Scientist: A lysine stands out among the glutamates on the helical face of our target, a DUF3887 domain-containing protein from Bacillaceae. The binder is an antibody Fv.

The target sequence is: MLLLLLSACGGTKVDEETSEKMIQQAEGVVQLLNDQQYEELVETFDSTLKKELTEERLKEIEPILEESGDLEKFEKSSVEEKDGHYIVVLVAKHANDQRIFTVTINKSNQVSGLFVK

The starting binder is: VH: EVKLVESEGGLVQPGSSMKFSCTASGFTFSSYSMAWVRQVPGKGLEWVANIRRLGDKTDYLDSLKSRFIISRDNAKNILYLQMSSLKSEDTATYYCARLWFVFAMDYWGQGTTLTVSS VL: DIVMTQSQKFMSTSVGDRVSVTCKASQNINGFLAWYQQKPGQSPKALIYSASIRFSGVPDRFTGSGSGTDFTLTINNVQSEDLAYFCQQNDNNPSTFGGGTKLEIK

Backbone model:
């Protein structure tokens, strides 16, 4: 469903070079999640997210992600800046379905939010 | 433990070709972008090339992109650097490196030395 | 290309001292600054990324600071070895390194 980031959604536009960096970072984060590399994934988190999204909590979503099958590619992406954070939305194609990941990155380049649908 | 081991270097004449390989172990190779960096005697470190985790995008130092090709084999956990039309200024120690996202090279190989001399 | 300048090529210091290694970028690099340590005959070891974030396993006596174009690696409780320190920017291709600062430890 997500075809493009709408400029009317209230976020600030991010220049092309910064957007590319944030997308690459977010893709890496999602790849670590799908490969179940939780120790390394948690190292990307800011201190607040480390407390909220522990390795144990990450293991709880494994069955949901495993139902989708292997991650095959990222079809679409968008980046906006809001309230001092970069919000990266990735549309990922898996073997069995499509998933939408939202990765929030703070200005210190740490992951401050990770959400999957 | 993360390990990166470059193939043996050598002494070659100008105009020659050479291919370095880098065998990765101790981590999921396909989860990481990789890089080549060279260290020129007396001048320091110079970035050569990056390749994304799936091999679908590469970036090169502009002066090298016509002669150097970075590639990877994720099934074998090997990173490659194909070098052609070698010049004396390509003499350096070449390092295979793992990229921590877009930020830094968090693990480096031991380095392999290429000498290009007539 | 973004030029990374480490104005001090050599610094004399003593074990236990506090020393500051500086790095200046020719333009704003938006905090995409890494620090490396290199021992003679060895490959670089990563210390810090994003100007101030230590890699796992790096002692807290290494502290990165700075923003914009001016960055500092502070080394507390200097140890007894001749070591080199390099900065690197990853804001814009080509990624570029500083020329390095070598500590001479007495």
């Amino acid at each position: 469903m997500l075809l493009l980031l709408l400029s009317a959604c209230g976020g600030t536009k991010v220049d092309e070079e910064t957007s590319e960096k944030m997308i690459q970072q977010a893709e890496g984060v999602v790849q670590l999640l799908n490969d179940q590399q939780y120790e390394e994934l948690v190292e990307t988190f800011d201190s607040t997210l480390k407390k909220e999204l522990t390795e144990e909590r990450l293991k709880e979503i494994e069955p949901i992600l495993e139902e989708s099958g292997d991650l095959e590619k990222f079809e679409k992406s968008s980046v906006e800046e809001k309230d001092g954070h970069y919000i990266v939305v990735l549309v990922a194609k898996h073997a069995n379905d499509q998933r939408i990941f939202t990765v929030t990155i703070n200005k210190s380049n740490q992951v401050s939010g990770l959400f999957v649908k | 433990e993360v390990k990166l081991v470059e193939s043996e270097g050598g002494l070659v004449q100008p105009g020659s070709s050479m291919k370095f390989s880098c065998t990765a172990s101790g981590f999921t190779f396909s989860s990481y972008s990789m890089a080549w960096v060279r260290q020129v005697p007396g001048k320091g470190l110079e970035w050569v090339a990056n390749i994304r985790r799936l091999g679908d995008k590469t970036d090169y130092l502009d002066s090298l992109k016509s002669r150097f090709i970075i590639s990877r084999d994720n099934a074998k956990n090997i990173l490659y650097l194909q070098m052609s039309s070698l010049k004396s200024e390509d003499t350096a120690t070449y390092y295979c490196a793992r990229l921590w996202f877009v930020f830094a090279m968090d693990y480096w190989g031991q380095g392999t030395t290429l000498t290009v001399s007539s | 290309d973004i030029v990374m300048t480490q104005s001090q090529k050599f610094m004399s210091t003593s074990v236990g001292d506090r020393v500051s290694v500086t790095c200046k970028a020719s333009q704003n690099i938006n905090g995409f600054l890494a620090w490396y340590q290199q021992k003679p005959g060895q490959s670089p070891k990563a210390l810090i990324y994003s100007a101030s974030i230590r890699f796992s396993g790096v002692p807290d006596r290494f502290t990165g600071s700075g923003s914009g174009t001016d960055f500092t690696l502070t080394i507390n409780n200097v140890q007894s070895e001749d070591l080199a320190y390099f900065c690197q920017q990853n804001d814009n291709n080509p990624s570029t390194f500083g020329g390095g600062t070598k500590l001479e430890i007495k």

Colleague: Every structure and binding verdict here is computed rather than measured. Numbering runs sequentially along each chain, without an antibody scheme. I call binder residues heavy or light, and the rest belong to the target.

Scientist: The first candidate has light I to F at position 53. Does it attach better than the start?

Colleague: No, it is predicted to attach about as before. In CDR-L2, the isoleucine only grazes target S108 and Q110, while phenylalanine rests against both. A ring may gain little from such polar neighbours. The start remains our incumbent, the best design so far.

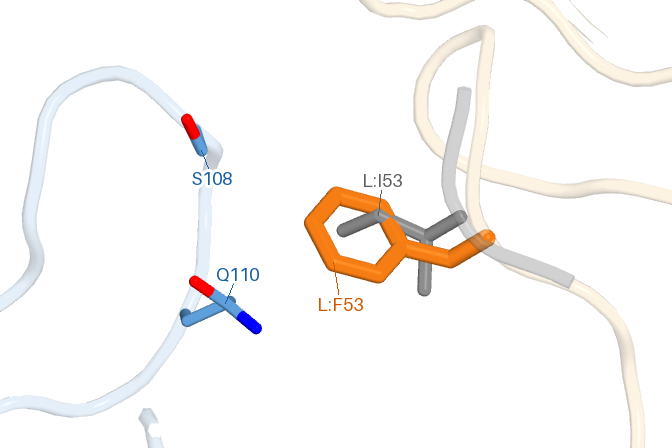
Light I to F at position 53 near target S108 and Q110, with the old side chain gray, the new one orange and target residues blue. Throughout, dashed lines are the polar contacts of just the one model drawn; a bond that most other predictions lack is treated as absent in the text.

Scientist: Does heavy R to K at position 53 hold the target more tightly?

Colleague: Seemingly not; its predicted grip loosens. This CDR-H2 arginine lies against E27 and Q31 and forms a salt bridge with E27. The lysine cannot be placed reliably, so its contacts offer no explanation, but positive charge alone appears insufficient.

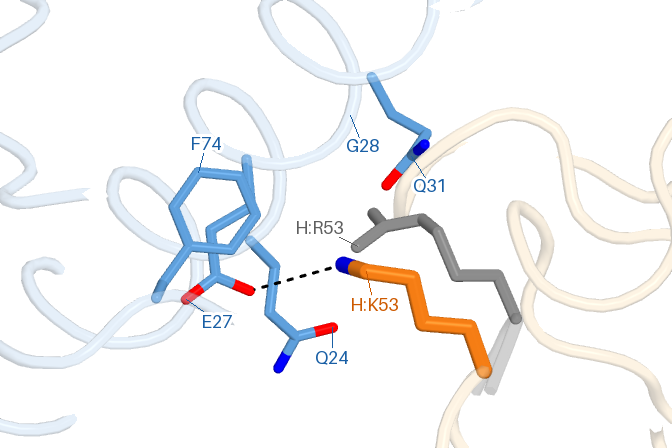
Heavy R to K at position 53, with target Q24, E27 and Q31.

Scientist: What does heavy F to S at position 101 do for target engagement?

Colleague: Engagement is predicted to weaken. This CDR-H3 ring nestles among Q25, G28, V29, L32 and T44, a largely nonpolar helical patch where glycine leaves room. Serine's placement is uncertain, but it is presumably too small and polar to fill that space.

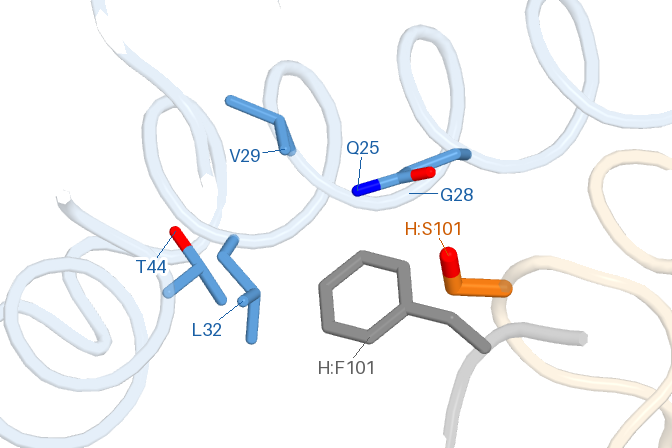
Heavy F to S at position 101, with target G28, V29, L32 and T44.

Scientist: Is heavy S to R at position 30 likely to strengthen binding?

Colleague: Yes, that is the prediction. The CDR-H1 serine has no lasting target contact, whereas arginine reaches D35, lying against it in a salt bridge. Elsewhere, heavy R52 gains a hydrogen bond to Q24 and heavy R53 meets G28, while heavy Y32 loses its hydrogen bond to E40. The new charge pair plausibly drives the gain, and this candidate becomes the incumbent.

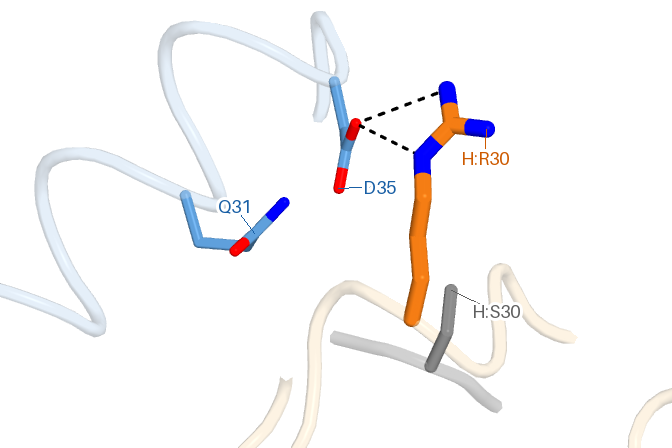
Heavy S to R at position 30, with target Q31 and D35.

Scientist: How would heavy F to T at position 101 change the interaction?

Colleague: It is expected to weaken it. Threonine keeps G28 and T44 but gives up Q25, V29 and L32. Surrounding contacts shift both ways: heavy F103, for instance, gains K21 and Q24 but loses N109. Together with the serine result, this suggests that the patch needs a large hydrophobic side chain.

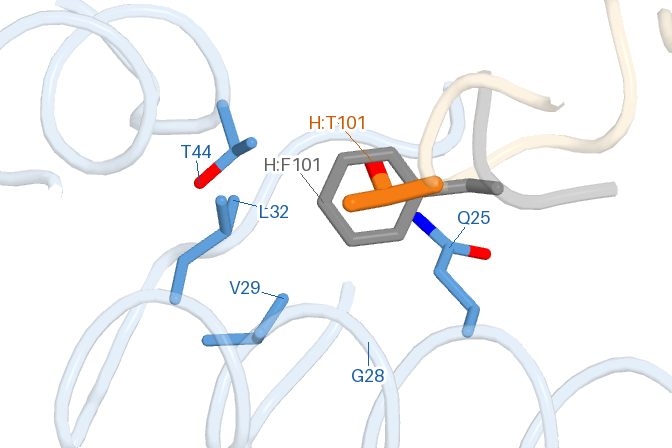
Heavy F to T at position 101, with target Q25, G28, V29, L32 and T44.

Scientist: Is complex formation favoured or disfavoured by light S to N at position 50?

Colleague: Neither; predicted formation is about the same. The CDR-L2 serine skims N109, and asparagine merely skims S108 as well, while heavy F103 loses contact with Q25. This position seems peripheral, and the incumbent keeps serine.

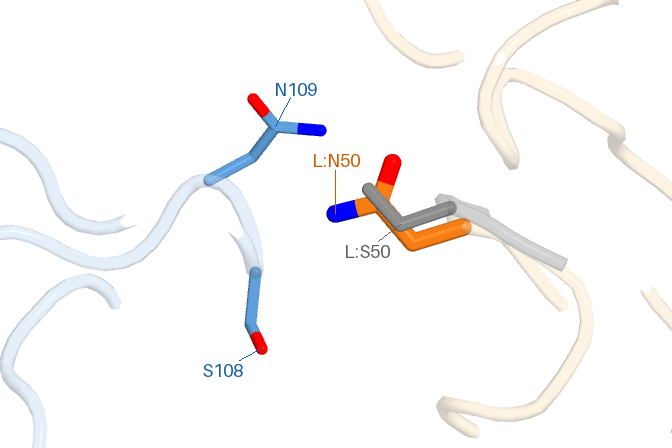
Light S to N at position 50, with target S108 and N109.

Scientist: Take heavy R to S at position 30 with heavy R to K at position 52. Does the binder attach better?

Colleague: No, it is predicted to attach far less well. Serine gives up the D35 salt bridge and only brushes Q31. In CDR-H2, lysine stays against Q24 but loses arginine's hydrogen bond to it, and pairs with E27 instead of E20. Heavy Y32 regains its bond to E40. Undoing the earlier gain probably hurts, but the lysine's share is not isolated. Both arginines stay.

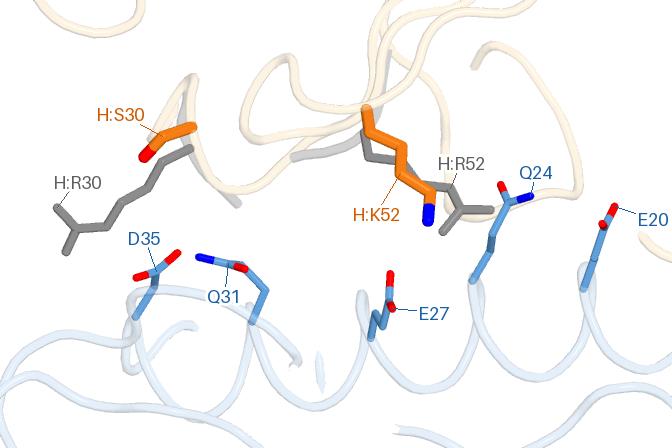
Heavy R to S at position 30 and R to K at position 52, with target E20, Q24, E27, Q31 and D35.

Scientist: Does the candidate with light D to W at position 91 hold on more tightly?

Colleague: Seemingly yes, as modelled. The CDR-L3 aspartate forms a salt bridge with K21, that lysine among the glutamates. Tryptophan sacrifices it but keeps the backbone hydrogen bond and spreads across E17, T18 and K21. Light N90 adds a backbone hydrogen bond to K21, while heavy K57 loses its salt bridge to E20. Covering this stretch of helix seems worth more than the charge pair. This is the new incumbent.

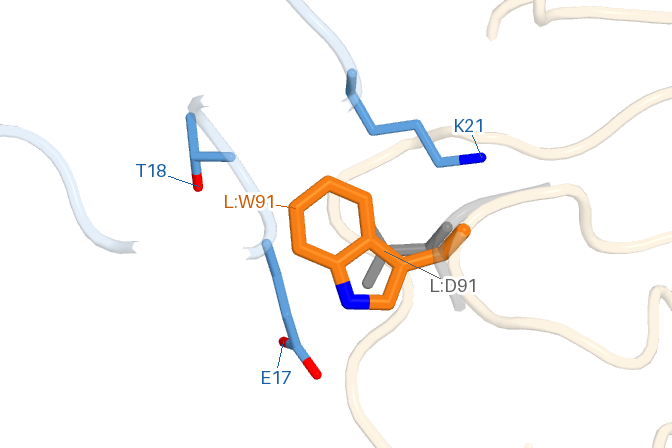
Light D to W at position 91, with target E17, T18 and K21.

Scientist: What follows for engagement from heavy Y to S at position 32 plus heavy L to N at position 54?

Colleague: Much weaker engagement is predicted. The CDR-H1 tyrosine leans on target L32, and the CDR-H2 leucine lightly touches Q31, L71, E72 and K73. Neither replacement keeps a steady contact. Heavy W100 also loses E40, and light W91 loses T18, although salt bridges appear from heavy R53 to E27 and heavy R98 to E40. Lost packing may outweigh those gains, but neither mutation can be blamed alone.

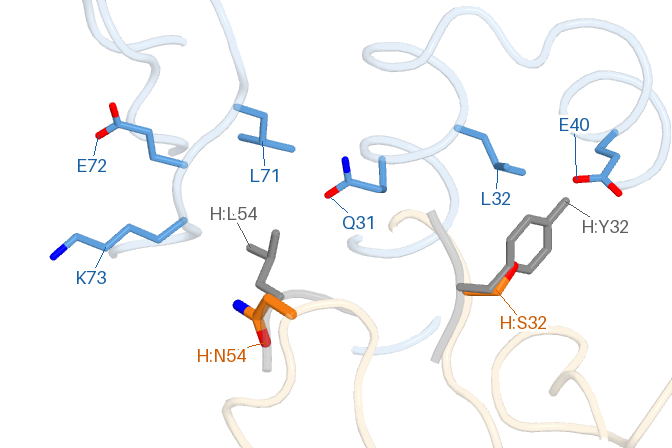
Heavy Y to S at position 32 and L to N at position 54, with target L32, E40, L71, E72 and K73.

Scientist: Is heavy R to Y at position 53 likely to strengthen binding?

Colleague: No, it is predicted to weaken it. In this incumbent the arginine rests against Q31, and tyrosine does likewise. Neighbouring heavy R52 loses its packing against Q24, so the ring may disturb the loop, though the contacts explain little.

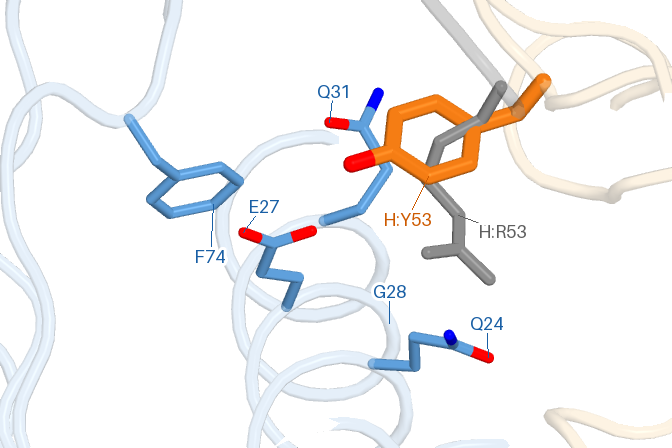
Heavy R to Y at position 53, with target Q24, E27 and Q31.

Scientist: How would heavy F to K at position 103 with light N to T at position 92 change the interaction?

Colleague: It would greatly weaken it, according to the prediction. The CDR-H3 phenylalanine sits against Q25 and N109, whereas lysine finds no stable partner, and heavy V102 loses K21. In CDR-L3, threonine turns a glancing contact with E17 into a hydrogen bond. Losing the ring is a plausible cause, but the two mutations are not separated.

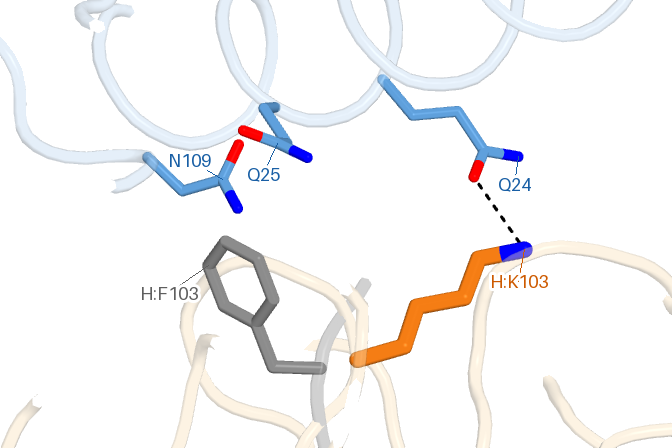
Heavy F to K at position 103, with target Q24, Q25 and N109.

Scientist: Is complex formation favoured or disfavoured by heavy T to Q at position 28 with heavy R to T at position 53?

Colleague: Favoured, in the prediction. In CDR-H1, glutamine lies against Q37, replacing threonine's hydrogen bond to it. The new heavy T53 stays against Q31 and adds a hydrogen bond there. Heavy K57 gains a salt bridge to E27, and heavy V102 reaches Q25. A compact polar residue may suit heavy position 53 better than lysine or tyrosine, but the credit belongs to the pair. Both mutations enter the incumbent.

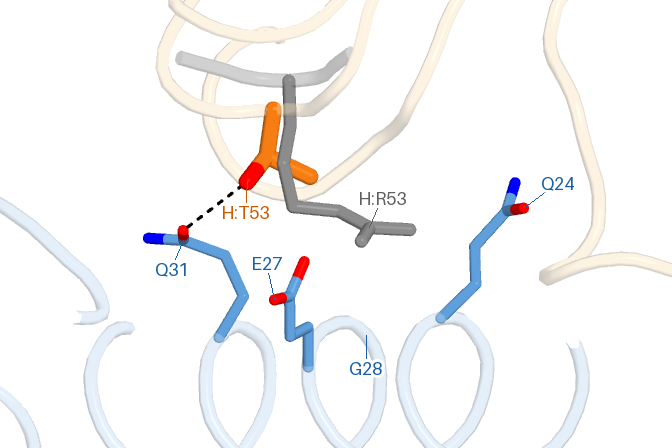
Heavy R to T at position 53, with target Q24, E27, G28 and Q31.

Scientist: After heavy S to N at position 31, does the binder attach better?

Colleague: No, its computed attachment is far poorer. This CDR-H1 serine fits against D35 and hydrogen bonds to it. Asparagine touches Q31, L32 and D35 but lacks that bond, and light W91 loses E17. A small, well-placed hydroxyl apparently matters more here than broader contact.

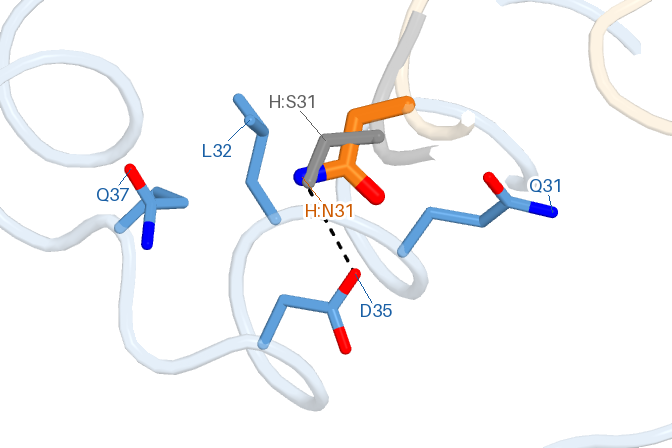
Heavy S to N at position 31, with target Q31, L32 and D35.

Scientist: Does heavy K to N at position 57 with light F to L at position 32 give a tighter hold?

Colleague: Seemingly not; the modelled grip loosens. In CDR-H2, asparagine loses lysine's salt bridge to E27 and finds no steady substitute. In CDR-L1, leucine still meets K21 and N109, as phenylalanine does. Light N30 gains a backbone hydrogen bond to N109, but heavy Q28 loses Q37, heavy W100 loses T44 and light W91 loses E17. Either mutation could be responsible.

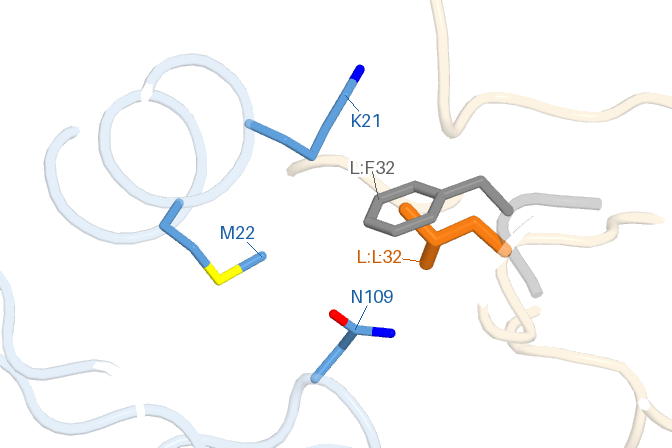
Light F to L at position 32, with target K21, M22 and N109.

Scientist: What is the consequence for engagement of heavy V to D at position 102?

Colleague: The prediction is weaker engagement. This CDR-H3 valine lies against K21, Q24 and Q25. Aspartate keeps the first two and forms a salt bridge with K21, but loses Q25. Stripping water from its carboxylate may cost more than the bridge repays, and the valine stays.

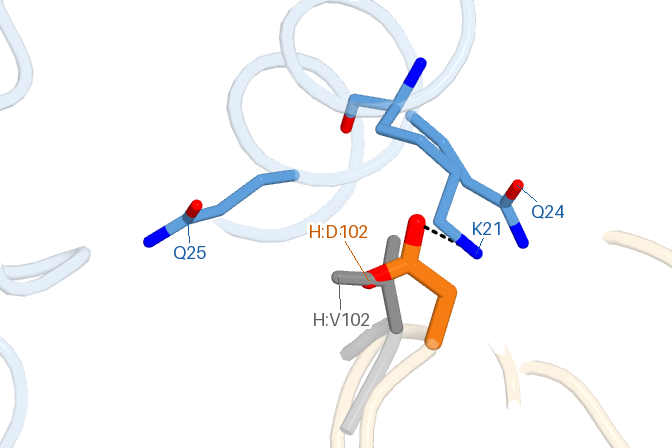
Heavy V to D at position 102, with target K21, Q24 and Q25.

Scientist: Which design is best overall?

Colleague: The incumbent carrying heavy T to Q at position 28, S to R at position 30 and R to T at position 53, plus light D to W at position 91. It is predicted to bind far better than the start, with a confidently modelled interface.

Its sequence is: VH: EVKLVESEGGLVQPGSSMKFSCTASGFQFRSYSMAWVRQVPGKGLEWVANIRTLGDKTDYLDSLKSRFIISRDNAKNILYLQMSSLKSEDTATYYCARLWFVFAMDYWGQGTTLTVSS VL: DIVMTQSQKFMSTSVGDRVSVTCKASQNINGFLAWYQQKPGQSPKALIYSASIRFSGVPDRFTGSGSGTDFTLTINNVQSEDLAYFCQQNWNNPSTFGGGTKLEIK

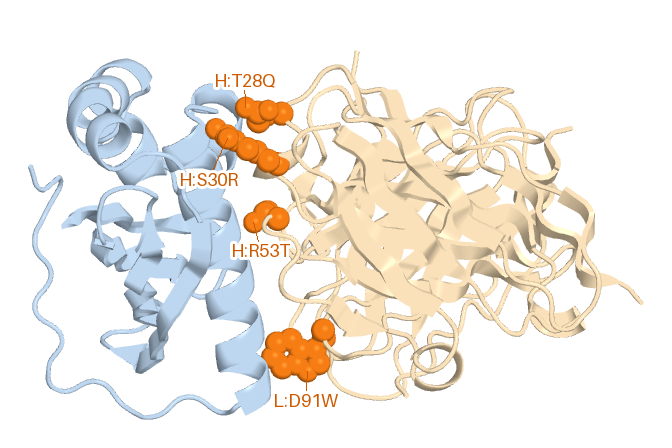
The whole final complex, with the target pale blue, the binder pale orange and side chains that differ from the start as orange spheres.

Scientist: What does this target want from a binder?

Colleague: The predictions favour hydrophobic cover over its helices. That means a large ring at heavy F101 against G28, V29, L32 and T44, flanked by heavy W100, uncharged heavy V102 and aromatic heavy F103. Light W91 and light F32 both lie against the target's K21.

Around that core, they favour positive partners for the acids: heavy R30 for D35 and D70, heavy R52 for E20 and E27, and heavy K57 for E27. Small hydroxyl side chains supply hydrogen bonds, from heavy S31 to D35 and heavy T53 to Q31. Support for heavy Q28, R52, T53, K57 and F103, and for light F32, comes from paired mutations, and for heavy W100 from contacts alone.

The predictions argue against shrinking heavy F101, enlarging heavy S31 to asparagine, putting charge into the hydrophobic CDR-H3 tip, using lysine or tyrosine at heavy position 53, or replacing heavy Y32 and L54 together with small polar residues. Extra contact from CDR-L2 brings no clear predicted benefit.